A tyrosine lay at the centre of the binding site, on a helix lined with hydrophobic side chains and edged by glutamates. The target was a LysR family transcriptional regulator from Bacteroidota, possibly a single domain of it, and the binder was a 121-residue nanobody. All structures and binding effects described here came from computation, with none measured experimentally.

Target sequence: MFDFRLKVFDTVAKRLNFTKAANELNITQPAVTKHIKEIELNFNIKLFERNGTKIKLTKAGEILLKYTEEILVMSQMC

Starting binder: QVQLQESGGGLVQAGGSLRLSCTYSGQTSSISLMGWFRQAPGKERETVATIPFFFNFPQYADAVKGRFTISRDNAKDTVYLEMNSLKPEDTAVYYCASLSRDSSGRLTPNWGQGTQVTVSS

A model of the two together, with the target as the first chain:
Amino acid sequence: MFDFRLKVFDTVAKRLNFTKAANELNITQPAVTKHIKEIELNFNIKLFERNGTKIKLTKAGEILLKYTEEILVMSQMC
Amino acid sequence: QVQLQESGGGLVQAGGSLRLSCTYSGQTSSISLMGWFRQAPGKERETVATIPFFFNFPQYADAVKGRFTISRDNAKDTVYLEMNSLKPEDTAVYYCASLSRDSSGRLTPNWGQGTQVTVSS
């Protein structure tokens, strides 16, 4: 993955839990939150929203996840 | 299905600049992601840059960040790679590639023929 922030996003999107993503990535939960906020500020979007006591992807989050997976596929075409 | 044709390669001195073009045609409505790859002699092909077809979110390999820019011109059905501050280690055959996504979600790669870039010292 070219950008670690996309790897962070991919991990949060798959776990739907910031703490579990932080543990998987071996970084702090505040670092996970910071990386997600950097993407959100750069594009003026929200990637996650609350769904009761849990989180879910927004529509923008679903779109970004699709491209993140495609970037990974393309990088492995070598 | 999707046809890709690269152009713009050539010989350039270190520190120089070059712009590669990749014209896409055929069933282009299915294209989801475009990218540039390169392969130096005796080395594996590596990803240089990618850009989503409908979202301006370019991504770059670390070796080219700040020196290369990927962009699209929708009016010309062309993706560009602007290469600045070229170094001898940038010498390679450069390939344009696309990923198409069909209605079932299957991803299909397409490759151009390649264009040679040679950076002399």

Residues were numbered sequentially along each chain, without an antibody numbering scheme. Initially, the binder's CDR2 lay against target Tyr67 and neighbouring hydrophobic residues, while CDR1 and CDR3 met the stretch from Lys66 to Met77. Each mutant was made from the baseline, the best design up to that point, and compared with it. All substitutions were in the binder.

## Mutant 1

Leu33Ser was tried, and predicted binding rose. In CDR1, the leucine had packed against target Glu70, Ile71 and Met74, whereas the serine hydrogen-bonded to Glu70 and touched Tyr67. Elsewhere, the binder's Thr50 backbone gained a hydrogen bond to Tyr67, and Phe54 and Phe55 reached target Ile63, although Thr47 and Gln59 lost their packing on target Phe2. A small hydroxyl side chain probably suited the carboxylate and let CDR2 settle closer. This mutant became the baseline.

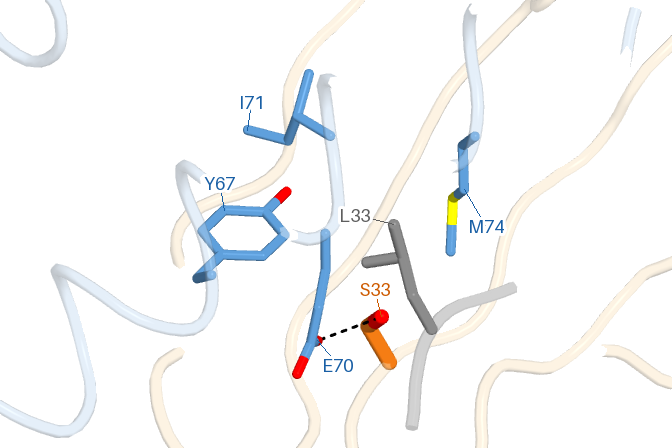
Leu33Ser is shown with the old side chain in gray, the new one in orange, and target Tyr67, Glu70, Ile71 and Met74 in blue. Only one of the repeated predictions is pictured each time, with dashes for its possible hydrogen bonds; some don't hold up in repeat predictions, and the text doesn't count them.

## Mutant 2

Introduced together, Gly35Asp, Arg101Pro and Leu107Asp severely compromised predicted affinity. No reliable binding arrangement emerged. In CDR3, Arg101 had formed salt bridges with target Glu69 and Glu70, and Leu107 had packed on Glu70 and Val73; Gly35 in CDR1 had only grazed Met74. Removing a positive charge while adding negative ones plausibly clashed with this acidic patch.

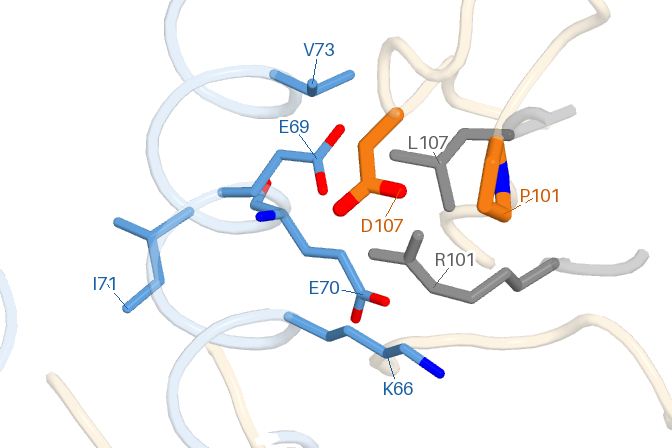
Arg101Pro and Leu107Asp are overlaid on the baseline pose near target Lys66, Glu69, Glu70, Ile71 and Val73.

## Mutant 3

According to the model, Ile51Tyr, Phe55Val and Leu99Trp greatly decreased binding. In CDR2, Phe55 had spanned target Ile45, Ala60, Ile63 and Leu64, but valine reached only Ile63. In CDR3, Leu99 had lain across target Glu70, Val73, Met74 and Met77, whereas tryptophan retained only Met74. Position 51 remained peripheral. Too little bulk at 55 and too much at 99 may both have contributed.

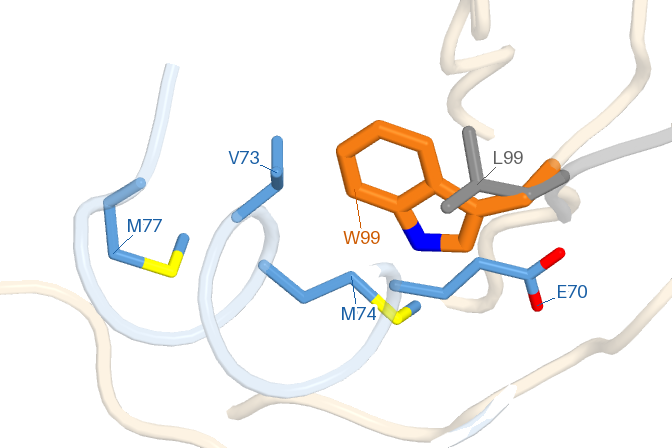
Leu99Trp is shown beside target Glu70, Val73, Met74 and Met77.

## Mutant 4

Against the baseline, Pro52Phe with Phe57Tyr was predicted to give a better binder. Both sat in CDR2. Phe52 kept the proline's contact with target Tyr67 and extended to Ile63. Tyr57 retained target Leu6, Phe43 and Leu64, gave up Arg5 and Ile39, and added packing on Tyr67 to its existing backbone hydrogen bond. Fuller aromatic enclosure of the target tyrosine was a likely explanation, although neither substitution was tested alone. Both were carried forward.

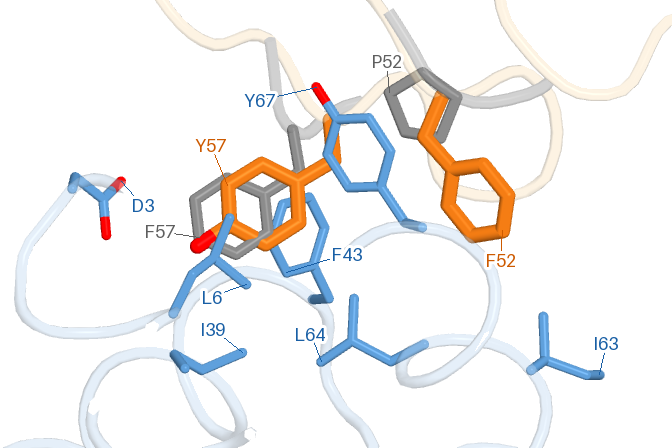
Pro52Phe and Phe57Tyr are shown among target Asp3, Leu6, Ile39, Phe43, Ile63, Leu64 and Tyr67.

## Mutant 5

With Ser32Ala, Phe52Tyr and Arg101Tyr, the binder was expected to bind far less strongly. The model could not place it with confidence. The substitutions removed the CDR1 hydroxyl that bonded to target Glu70 and the arginine that paired with Glu69 and Glu70, while adding a hydroxyl to the ring beside target Ile63 and Tyr67. Losing partners for the glutamates may have been costly, but the effects could not be separated.

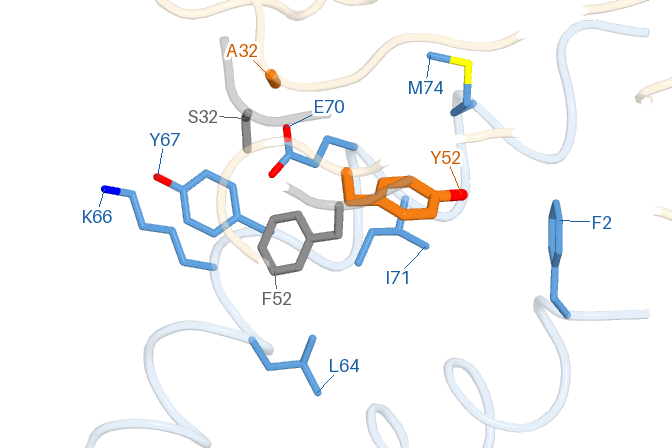
Phe52Tyr and Ser32Ala are shown with target residues including Lys66, Tyr67, Glu70 and Ile71.

## Mutant 6

Phe54Ile, Ala97Phe and Pro109Ile were tried, and modelled binding dropped sharply. No dependable complex was obtained. Phe54 in CDR2 had packed on target Ile63, while in CDR3 Pro109 had rested on target Met77 and Ala97 had scarcely reached it. All the replacements were hydrophobic, which suggested a problem of shape, such as crowding near Met77 or an altered loop.

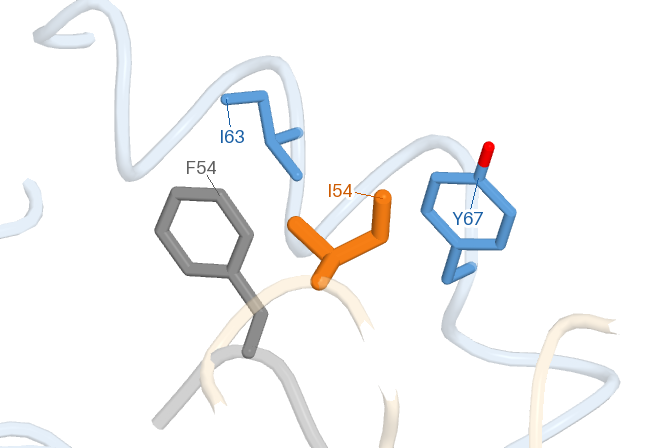
Phe54Ile is shown next to target Ile63 and Tyr67.

## Mutant 7

Introducing Thr28Ser and Leu99Ile compromised computed affinity. Isoleucine kept the leucine's contacts with target Glu70, Val73 and Met74 but missed Met77. Neither residue at position 28, in CDR1, touched the target consistently. Reduced coverage of Met77 may have mattered, although an indirect effect of Ser28 was also possible.

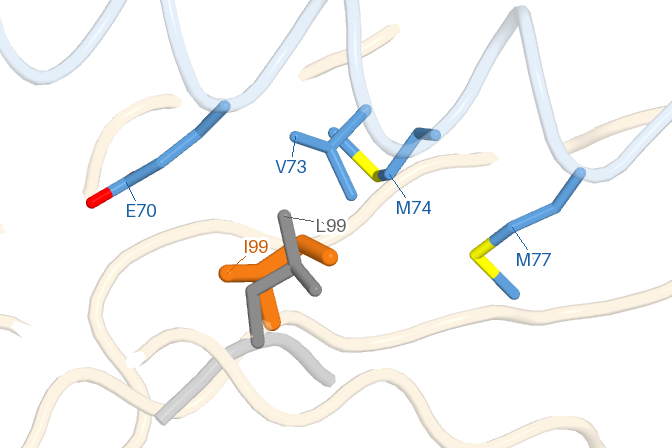
Leu99Ile is shown against target Glu70, Val73, Met74 and Met77.

## Mutant 8

According to the model, Leu99Gly decreased binding drastically. The binder no longer had a well-defined position on the target. This lone substitution deleted the side chain covering target Glu70, Val73, Met74 and Met77, indicating that hydrophobic bulk was needed here, although glycine may also have loosened CDR3.

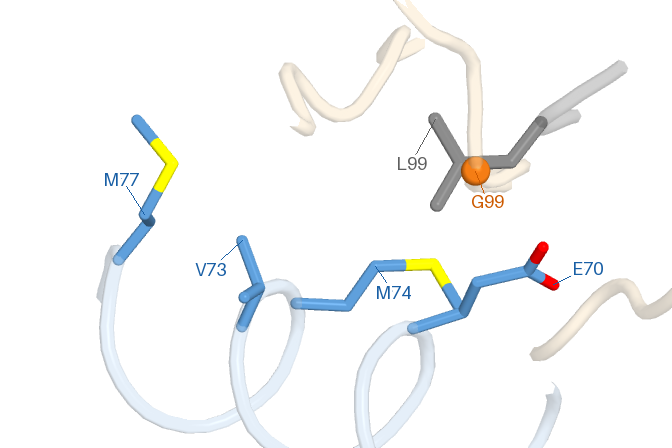
Leu99Gly is shown facing target Glu70, Val73, Met74 and Met77.

## Mutant 9

Relative to the baseline, Arg101Leu was predicted to leave a poorer binder. Arginine had packed along target Lys66 and formed salt bridges with Glu69 and Glu70, whereas leucine made no lasting contact. Binder Gln59 also lost its packing on target Phe2. Tested alone, this substitution supported the value of a long, positively charged side chain at the acidic edge.

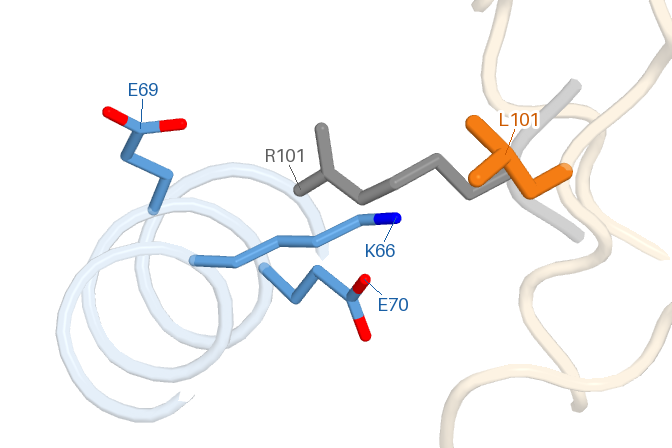
Arg101Leu is shown near target Lys66, Glu69 and Glu70.

## Mutant 10

Given Thr28Ser and Asp102Gly, the binder was expected to bind much less strongly. Neither the CDR1 nor the CDR3 position made persistent target contact before or after substitution, so the contacts did not explain the loss.

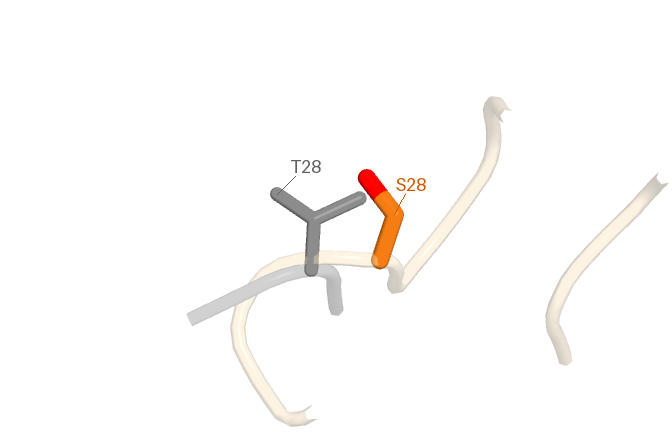
Thr28Ser is shown with no target residue close enough to be drawn.

## Mutant 11

Pro109Asp was tried, and predicted binding fell steeply. Aspartate still touched target Met77, but it placed a charge against a nonpolar side chain and removed proline's restraint on CDR3. Farther away, binder Thr50 lost a hydrogen bond to target Tyr67, Phe52 lost Ile63, and Phe55 lost Ala60. The disturbance thus appeared to spread across the interface.

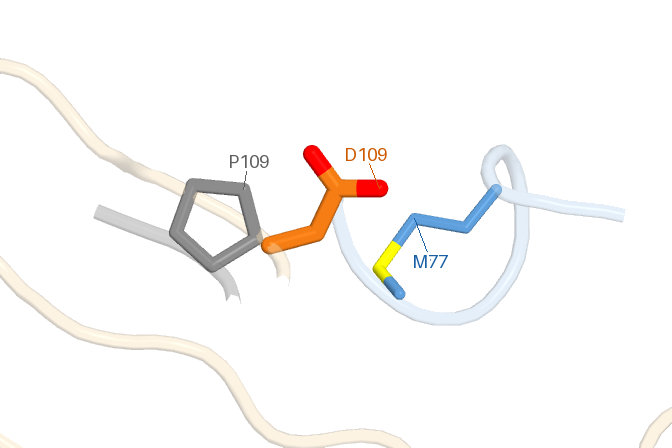
Pro109Asp is shown beside target Met77.

## Mutant 12

Once introduced, Phe52Lys and Arg101His left predicted affinity badly compromised. The binding geometry became uncertain. A charged lysine replaced the ring that had packed on target Ile63 and Tyr67, and a shorter, mostly neutral histidine replaced the partner of Glu69 and Glu70. Either mismatch could have contributed.

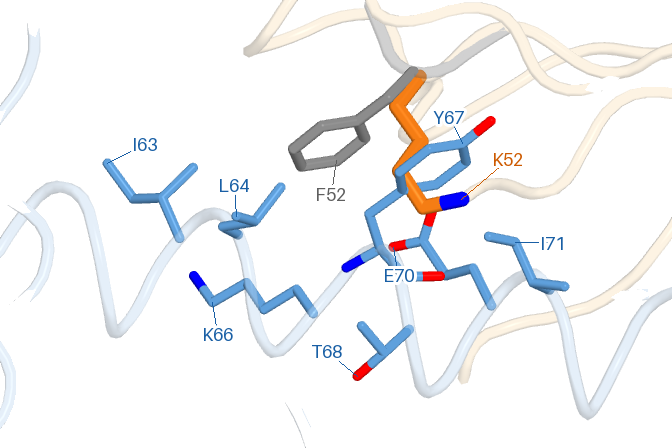
Phe52Lys is overlaid on the baseline pose among target residues including Ile63, Leu64, Tyr67 and Glu70.

## Mutant 13

In the model, Phe52Ala and Phe55Leu markedly decreased binding. Position 52 exchanged target Ile63 and Tyr67 for Ile71. Leu55 kept target Phe43 and touched Tyr67, but lost Ile45, Ala60, Ile63 and Leu64. Hydrogen bonds from binder Ser33 to Glu70 and from Thr50 to Tyr67 also disappeared. Despite some new contacts, the smaller side chains seemed to let the binder slip out of register.

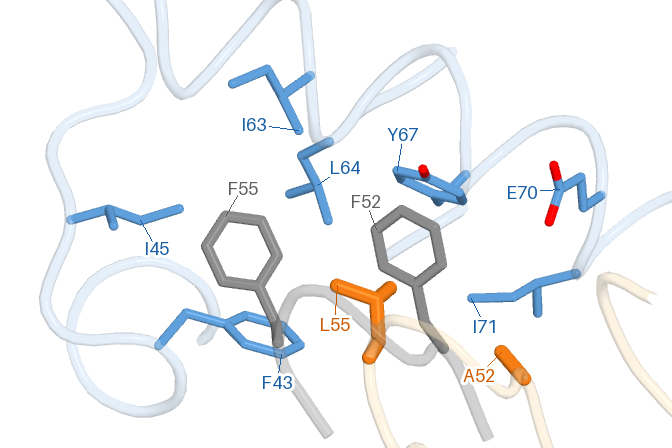
Phe52Ala and Phe55Leu are shown with target residues including Phe43, Ile45, Ile63, Leu64, Tyr67 and Ile71.

## Mutant 14

Compared with the baseline, Pro58Phe with Arg101His was predicted to make a far poorer binder. Histidine hydrogen-bonded to target Glu70 but did not reproduce the salt bridges or the packing on Lys66. In CDR2, Pro58 had brushed target Tyr67, and phenylalanine found no stable contact. Binder Ser33 and Thr50 lost hydrogen bonds, and Phe52 moved from target Ile63 to Ile71, suggesting another shift in register.

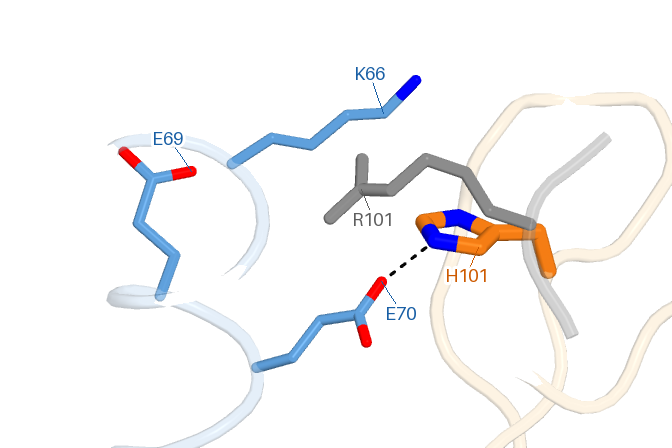
Arg101His is shown beside target Lys66, Glu69 and Glu70.

## Mutant 15

With Ala97Met, Leu99Ile and Asp102Gly in CDR3, the binder was expected to bind more strongly. Met97 packed on target Met74 and Met77, where alanine had hardly made contact. Ile99 covered only Glu70 and Met74, and position 102 still had no regular target contact. New hydrogen bonds linked binder Arg45 to the target Met77 backbone, Tyr57 to Asp3, and Gln59 to the Phe2 backbone.

Leu99Ile and Asp102Gly had each appeared in a mutant predicted to be weaker, both times with Thr28Ser. Met97 may have supplied the Met77 packing that isoleucine lacked, or Ser28 may have caused those earlier losses; no mutant distinguished these explanations. All three substitutions entered the baseline.

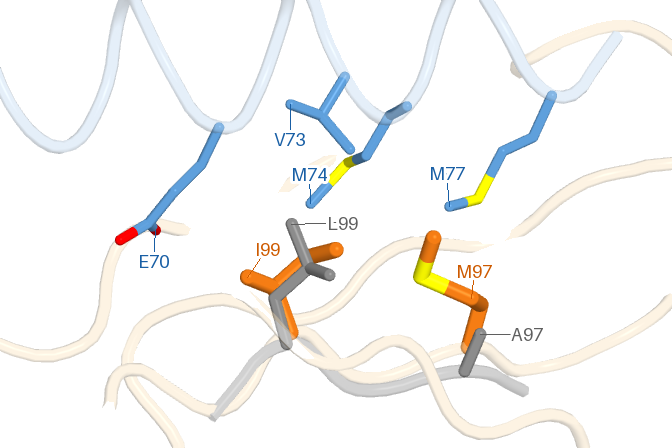
Ala97Met and Leu99Ile are shown against target Glu70, Val73, Met74 and Met77.

## Mutant 16

Thr50Ile and Arg101Asn were tried, and computed binding dropped substantially. In CDR2, isoleucine preserved the packing on target Met74 but lost the threonine's side-chain and backbone hydrogen bonds to Tyr67. Asparagine only skimmed target Lys66 and formed no salt bridges. Binder Phe54 gained a backbone hydrogen bond to Tyr67 as Tyr57 lost its own, but this rearrangement apparently could not replace the polar anchors.

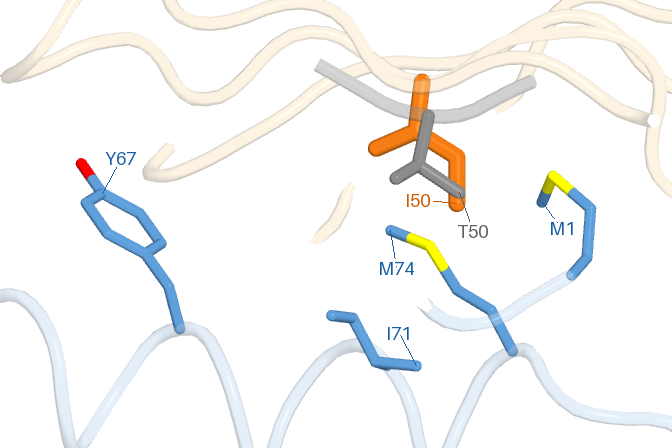
Thr50Ile is shown near target Met1, Tyr67, Ile71 and Met74.

## Mutant 17

Introduced into CDR2, Phe55Trp and Tyr57Leu compromised predicted affinity. Tryptophan kept most of the phenylalanine's contacts but lost target Phe43. Leu57 retained Phe43, Tyr67 and the backbone hydrogen bond, yet lost Leu6, Leu64 and the hydrogen bond to target Asp3. The shorter reach at 57 was a plausible cause, though it was not isolated.

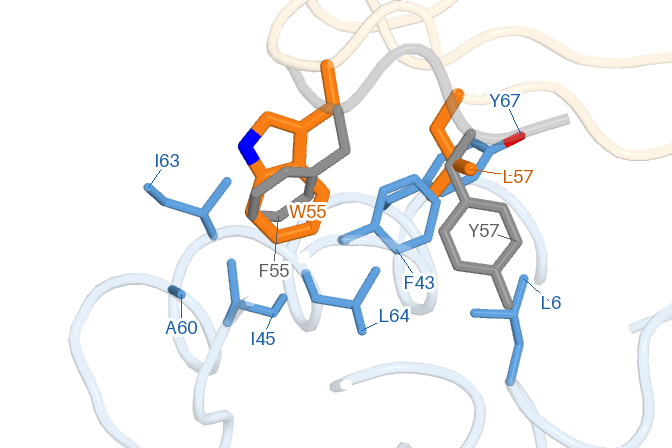
Phe55Trp and Tyr57Leu are shown among target Leu6, Phe43, Ile45, Ala60, Ile63, Leu64 and Tyr67.

## Final design and target preferences

Mutant 15 was the best design overall, carrying Leu33Ser, Pro52Phe, Phe57Tyr, Ala97Met, Leu99Ile and Asp102Gly. It was predicted to bind far better than the starting design, and its interface was modelled with confidence.

Final binder: QVQLQESGGGLVQAGGSLRLSCTYSGQTSSISSMGWFRQAPGKERETVATIFFFFNYPQYADAVKGRFTISRDNAKDTVYLEMNSLKPEDTAVYYCMSISRGSSGRLTPNWGQGTQVTVSS

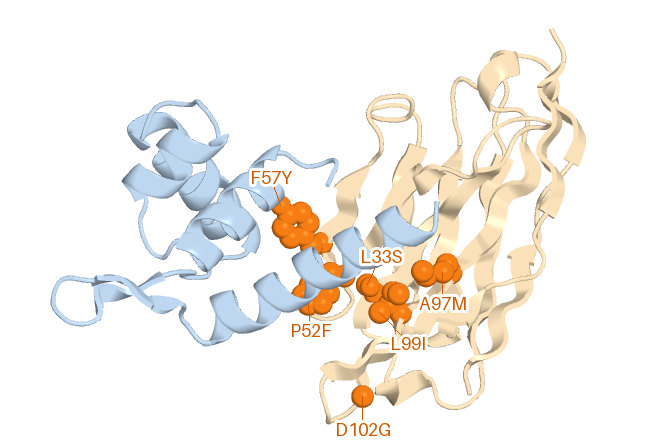
The final complex is shown with the target in pale blue, the binder in pale orange, and the side chains that differ from the start as orange spheres.

The predictions favored aromatic packing around target Tyr67 and the hydrophobic patch including Leu6, Phe43, Ile45, Ile63 and Leu64. Binder Phe52, Phe54, Phe55 and Tyr57 provided it, with Thr50 hydrogen-bonding to Tyr67. At target Glu69 and Glu70, the preferred partners were small hydroxyl side chains at binder positions 32 and 33 and an arginine at 101. Target Met74 and Met77 were best served by medium-sized nonpolar side chains, namely Met97, Ile99 and Pro109, flanked by framework Phe37 and Trp111.

The clearest substitutions to avoid, each predicted to weaken binding on its own, were glycine at 99, aspartate at 109 and leucine at 101. Combined substitutions also argued, less directly, against shrinking the CDR2 aromatics, placing large rings at 97 or 99, adding negative charge near the glutamates, or replacing Arg101 with any of the other residues tried.